# Fitting a nanobody to a Collinsella HPr domain

How does a binder cover a surface that is both greasy and charged? That was the problem posed by an HPr domain-containing protein from Collinsella, whose site mixed small alanines, nonpolar chains and arginines along its helices and loops.

The target sequence: MITISHVILSPQGLHARPIAQLCRCALDHASAIAVATRGNEADARDMVALMGLDARAGDELIITVEGPDEEPCAAAVRELCATAL

The starting nanobody: EVQLVESGGGTVQPGGSLRLSCEVSGTGFDIDLMGWDRQAPGKQRELVATIDTGGYPYYADSVKGRFAISRDKDKNTVYLEMNNLKPEDTAVYYCDVHYEDPRTGEDGQSWGQGTQVTVSS

A model of the two together, with the target as the first chain:
Amino acid sequence: MITISHVILSPQGLHARPIAQLCRCALDHASAIAVATRGNEADARDMVALMGLDARAGDELIITVEGPDEEPCAAAVRELCATAL
Amino acid sequence: EVQLVESGGGTVQPGGSLRLSCEVSGTGFDIDLMGWDRQAPGKQRELVATIDTGGYPYYADSVKGRFAISRDKDKNTVYLEMNNLKPEDTAVYYCDVHYEDPRTGEDGQSWGQGTQVTVSS
């Protein structure tokens, strides 16, 4: 299990395009990705649930990655956070 | 300027089916997400279904197993097949697209005018 903590820098927050990228990442890997903020959690394969988190600039995302390919999966998630969030 | 033309709405009995279409034009760039939102009177607008550039569909829990979304990249058109319709599906359905604006590099979003779907018992 790999845990990533990221504070959202994008002024648009966790909006549709970064969510779509995160969903694609989750679908392309065998590992499970969970995104949590403010006491709520969503599976990264569920775009509607991710949108429902309503995460905004300044919110901390706790992202957990667990599975057989968790290292490359987590590396992709970190890159997405750094470039889009 | 992105333009969206929606069609296929109407009135049906519970258990009925409808097919919505949305043709997207006026773009020189790819659309990242194409899909449908809906808004019932007095309710908040909610995502119904969307489909990504790879053709992978995403659905709200309330419509899974009943609705099917698809896209035709050659025509830049998205479709929503709605089956086993229920009164709670009554709403104005909006075509909703997301893209990266090539002029600014920022996320863009456009909606259609909406098409009424009414499921009456």

Numbering runs sequentially along each chain, without an antibody scheme. Every structure and change in binding described here was computed, and none was measured.

In the starting model, nanobody L33, L47, T50, Y56, Y58 and H98 covered the target's nonpolar side chains. Nanobody D32, E100 and D107 paired with target R17, and D52 with target R24. Each variant was built on the running best and compared with it.

## 1. D52V

In CDR2, D52V was predicted to diminish binding. The aspartate had formed a salt bridge with target R24, which valine cannot do. The variant could not be placed reliably, so the lost charge pair was only a plausible explanation.

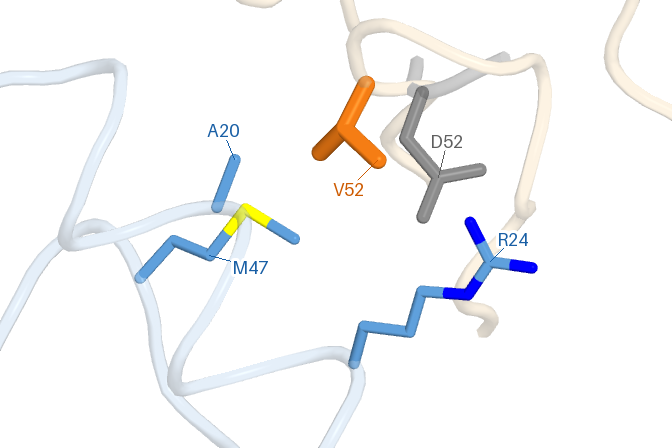
D52V near target A20, R24 and M47, with the old side chain gray, the new one orange and target residues blue. Throughout, dashed lines are the polar contacts of just the one model drawn; a bond that most other predictions lack is treated as absent in the text.

## 2. Y58F

The CDR2 mutation Y58F was predicted to be deleterious. Tyrosine had rested against target C23, L27 and M47. Phenylalanine removed only the hydroxyl, yet left the binding geometry uncertain. Those contacts did not explain why.

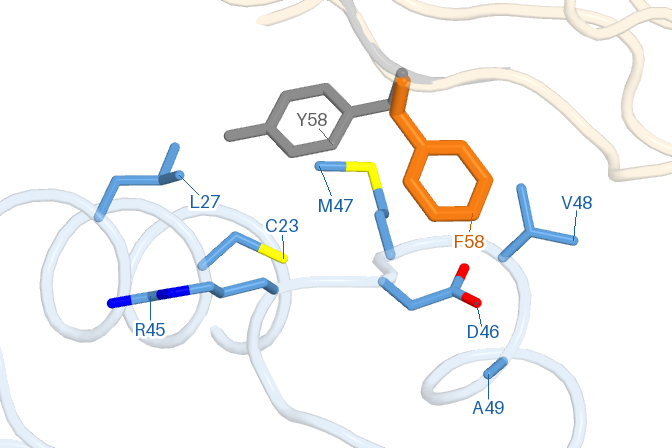
Y58F, laid onto the earlier pose, near target C23, L27 and M47.

## 3. D32S and D107F

A variant combining D32S in CDR1 with D107F in CDR3 was predicted to bind more weakly. Both aspartates had paired with target R17, and D107 had also hydrogen-bonded to target H15. No dependable model of the complex emerged, and the two effects could not be separated.

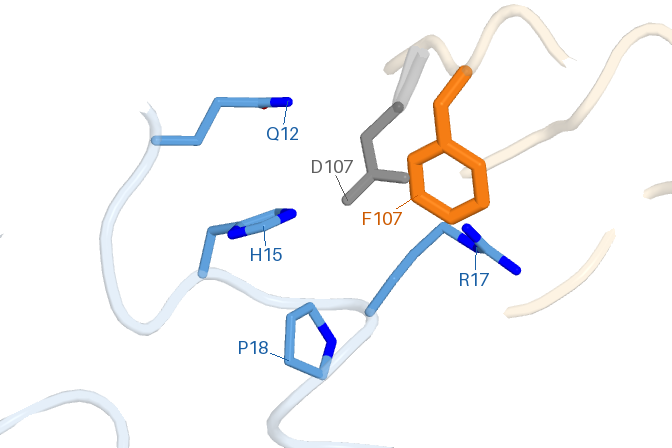
D107F, laid onto the earlier pose, near target H15 and R17.

## 4. D107S

On its own, D107S was predicted to diminish binding. Serine can hydrogen-bond, but it is shorter than aspartate and has no charge to offer target R17. Where this variant sat was unclear.

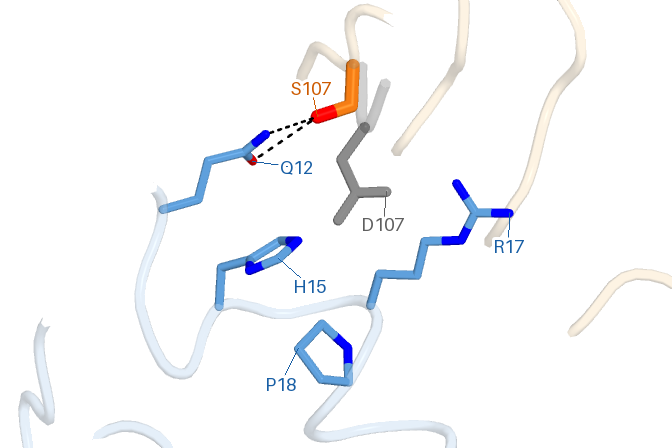
D107S near target H15 and R17.

## 5. D107Q

With D107Q, the nanobody was predicted to bind more weakly, again without a trustworthy pose. Glutamine offered reach and polarity but no charge. Aromatic, small and long replacements together suggested that the spot beside target H15 and R17 favored a carboxylate.

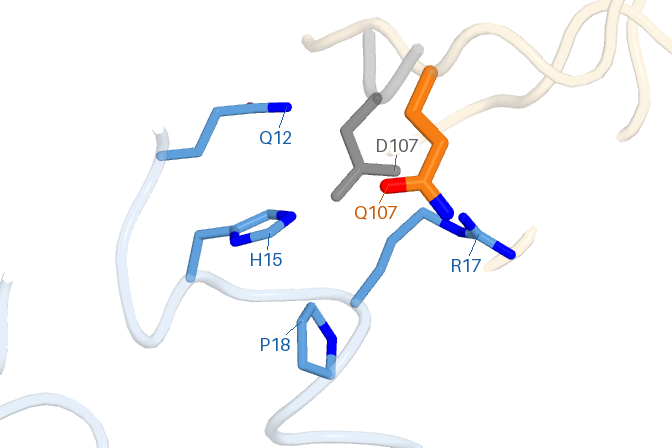
D107Q, laid onto the earlier pose, near target H15 and R17.

## 6. D32Y

In CDR1, D32Y was predicted to boost binding, and it became the running best. Tyrosine gave up the salt bridge to target R17, but lay against A16 and R17 and hydrogen-bonded to the arginine's backbone. Meanwhile, nanobody L33 lost touch with target A16, and D107 no longer pressed against R17. With other acids already serving that arginine, a ring covering the helix was perhaps worth more than another charge.

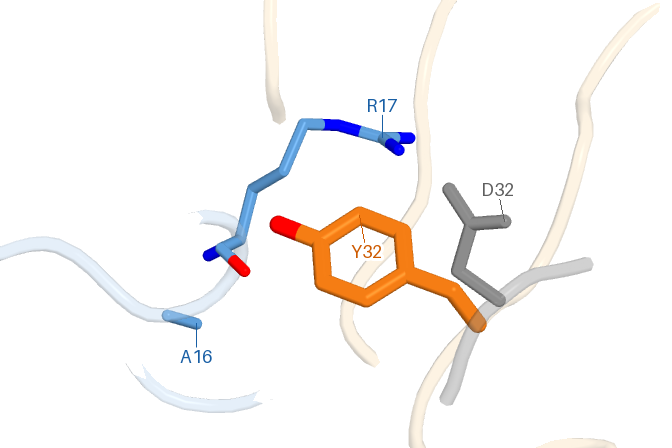
D32Y beside target A16 and R17.

## 7. G54D

The CDR2 mutation G54D was predicted to be beneficial and joined D32Y in the running best. Glycine had made no lasting contact, whereas aspartate leaned against target R24 and formed a salt bridge. An arginine can engage several carboxylates, and this one apparently had room for a partner beside nanobody D52. Nanobody D107 also settled back against target R17.

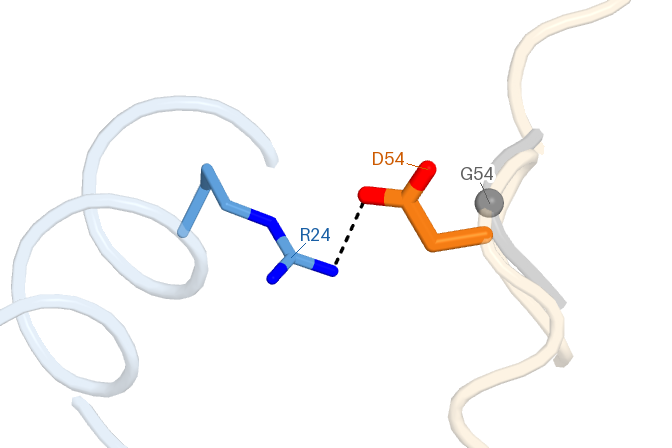
G54D beside target R24.

## 8. L33A and G105A

Together, L33A in CDR1 and G105A in CDR3 were predicted to diminish binding sharply. Leucine had touched target M47 and glycine had grazed target R17, but neither alanine held a contact. Lost nonpolar coverage or a less flexible loop could have been responsible.

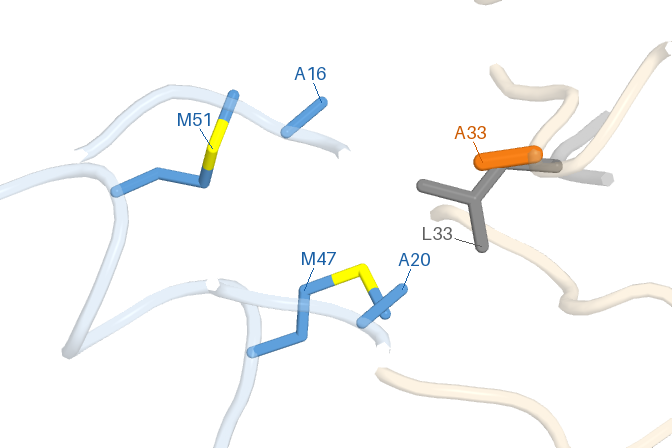
L33A near target A16, A20, M47 and M51.

## 9. D54L

The D54L variant was predicted to bind much more weakly. The salt bridge to target R24 disappeared, and leucine found no stable contact in its place. Since aspartate had also outperformed glycine, charge seemed to matter more here than bulk.

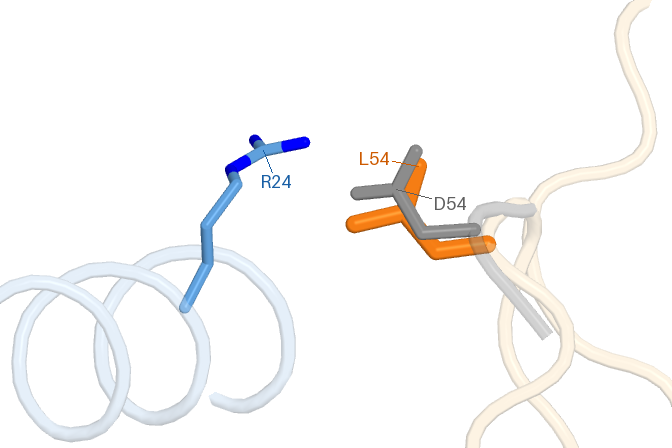
D54L near target R24.

## 10. L33F

L33F was predicted to be strongly deleterious. Yet phenylalanine touched target A16, A20 and M47, where leucine had reached only M47. More contact evidently did not guarantee a better fit. The ring may have crowded the helix, though the contacts alone did not show this.

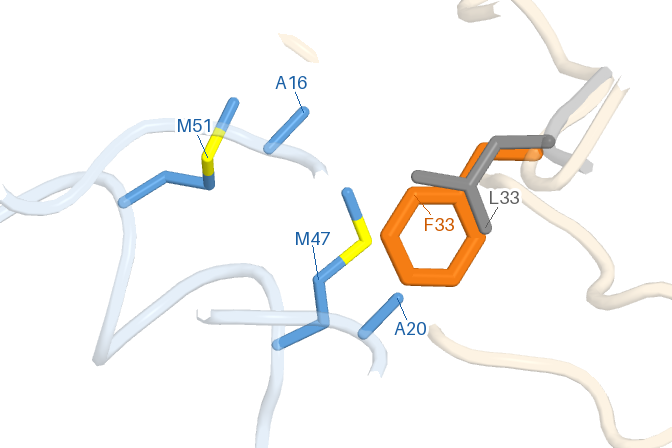
L33F near target A16, A20, M47 and M51.

## 11. Y32F and E106D

Pairing Y32F with the CDR3 mutation E106D was predicted to be about neutral, and neither was kept. Phenylalanine lost the hydrogen bond to the backbone of target R17, but stayed against A16 and R17 and reached A20. The shorter acid at 106 lost a marginal contact with R17. The ring at 32 seemed more important than its hydroxyl, although the two mutations might have offset each other.

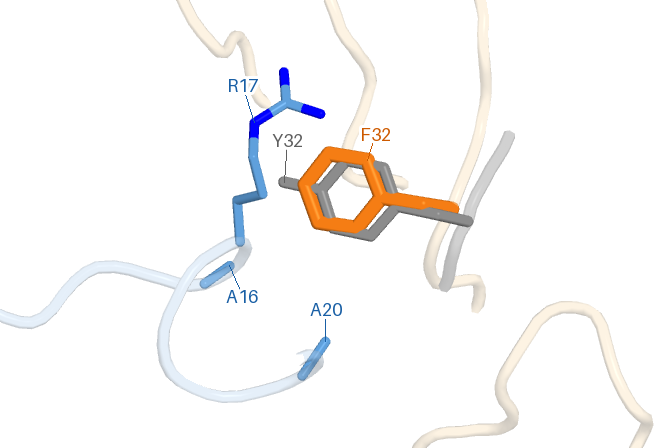
Y32F beside target A16, R17 and A20.

## 12. Y56F

In CDR2, Y56F was predicted to diminish binding. Both rings rested on target L27, and tyrosine had shown no hydrogen bond to the target. Farther off, nanobody D107 shifted its close packing from target R17 to H15. None of this clearly accounted for the outcome.

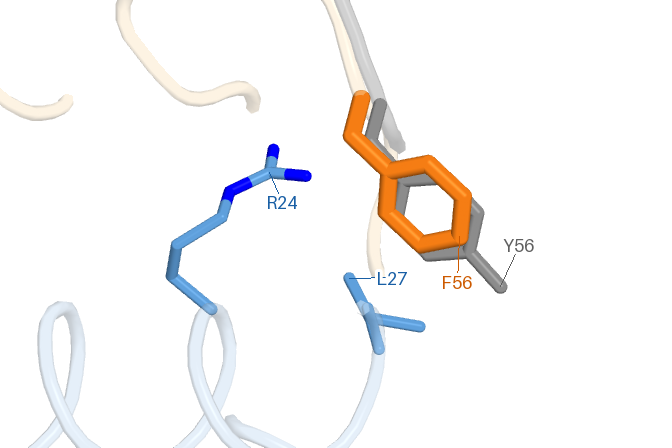
Y56F near target R24 and L27.

## 13. Y32D

Returning to aspartate with Y32D was predicted to be highly deleterious. The ring that had covered target A16 and R17 was gone, and the complex could no longer be modelled with confidence. Even with D54 present, an aromatic side chain appeared to suit position 32 better than an acid.

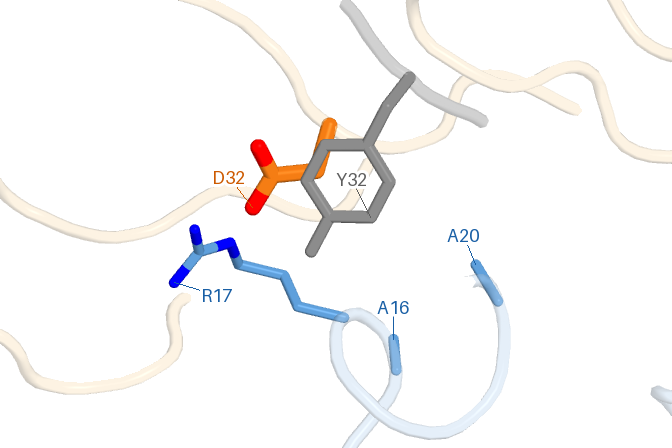
Y32D near target A16, R17 and A20.

## 14. Y56W

The Y56W variant was predicted to bind more weakly. Tryptophan kept the contact with target L27, but its larger ring found no new partner. Tyrosine had now outperformed both aromatic alternatives, perhaps through its particular combination of size and polarity.

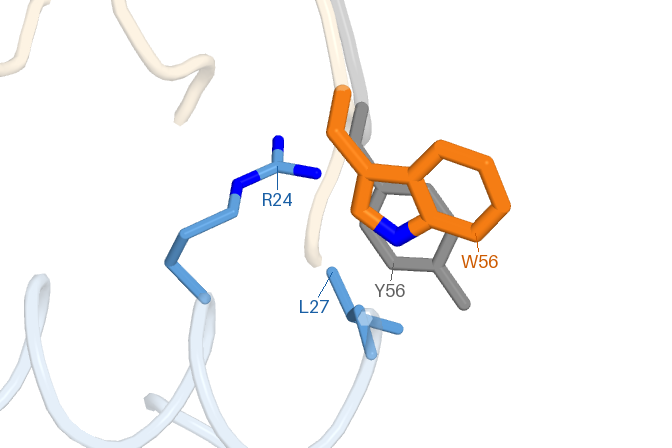
Y56W near target R24 and L27.

## 15. D52L and Y58Q

Combining D52L and Y58Q in CDR2 was predicted to diminish binding greatly. Leucine traded the salt bridge with target R24 for contacts with A20 and M47. Glutamine left target C23, touched D46 and M47, and hydrogen-bonded to the backbone of R45 and M47. A close approach of like charges, nanobody D61 and target D46, also vanished. These gains apparently could not replace the acid and the ring, though neither mutation could be blamed alone.

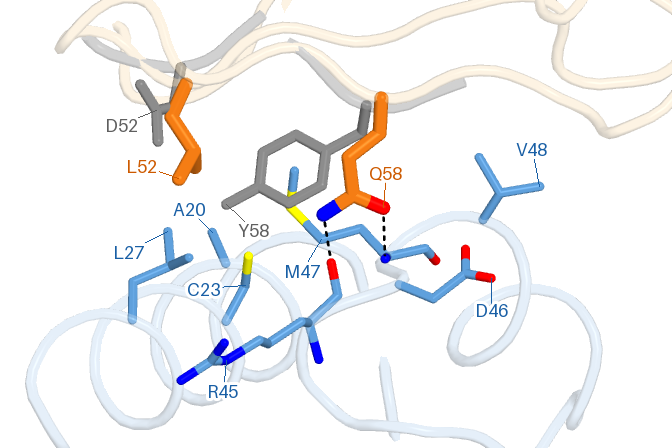
Y58Q and D52L near target A20, C23, R45, D46 and M47.

## 16. T50P and H98W

T50P in CDR2 with H98W in CDR3 was predicted to boost binding greatly, and both were kept. Threonine had touched target M47, while proline reached V48 as well. Tryptophan, like histidine before it, lay against target A16. Nanobody Y58 gained contact with target R45, and D54 drew less close to R24 but retained its salt bridge. Both new side chains plausibly improved nonpolar coverage, but their separate contributions were unknown.

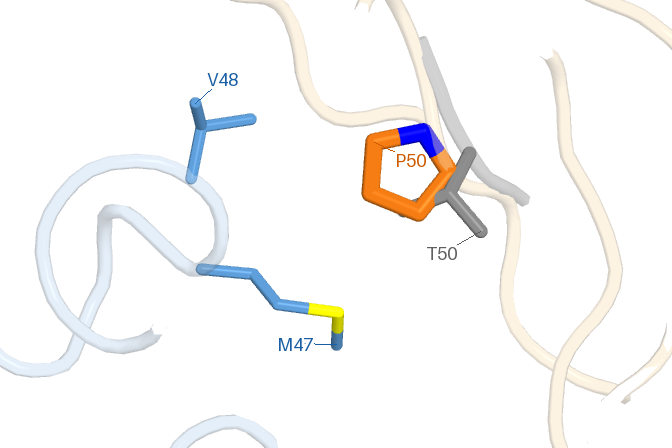
T50P beside target M47 and V48.

## What this target wants

The best design overall carried D32Y, T50P, G54D and H98W. It had a confidently modelled interface and was predicted to bind far more tightly than the starting nanobody.

Its sequence: EVQLVESGGGTVQPGGSLRLSCEVSGTGFDIYLMGWDRQAPGKQRELVAPIDTDGYPYYADSVKGRFAISRDKDKNTVYLEMNNLKPEDTAVYYCDVWYEDPRTGEDGQSWGQGTQVTVSS

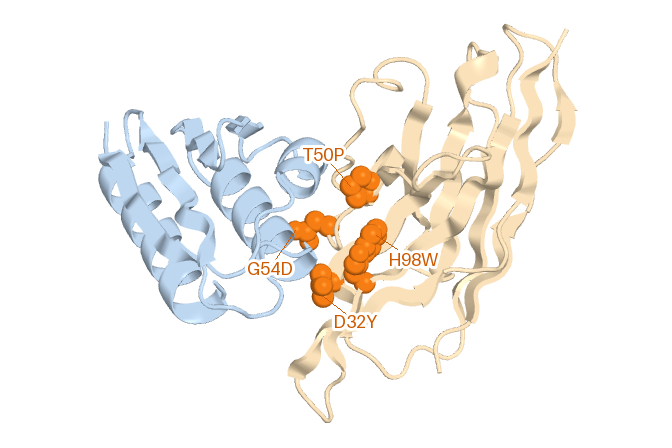
The final complex, with the target pale blue, the nanobody pale orange and side chains that differ from the start as orange spheres.

The predictions favored acids facing the target's helical arginines: nanobody D52 and D54 at R24, and D107 at H15 and R17. Nanobody E100 also paired with target R17, and K64 with target D46, although neither position was varied.

Over the nonpolar surface, they favored an aromatic ring at nanobody position 32, against target A16 and R17, and leucine at 33, against M47. Tyrosine was preferred at 56, over target L27, and at 58, over C23 and M47. Proline at 50 and tryptophan at 98 were favored as a pair, covering target M47, V48 and A16, while the unchanged framework L47 covered V48 and M51.

The predictions argued against removing the charge at nanobody positions 52, 54 or 107, putting aspartate at 32, enlarging 33 to phenylalanine, or treating the aromatics at 56 and 58 as interchangeable. Added contact was not enough in itself: the favored side chains matched the charge and shape of the surface opposite them.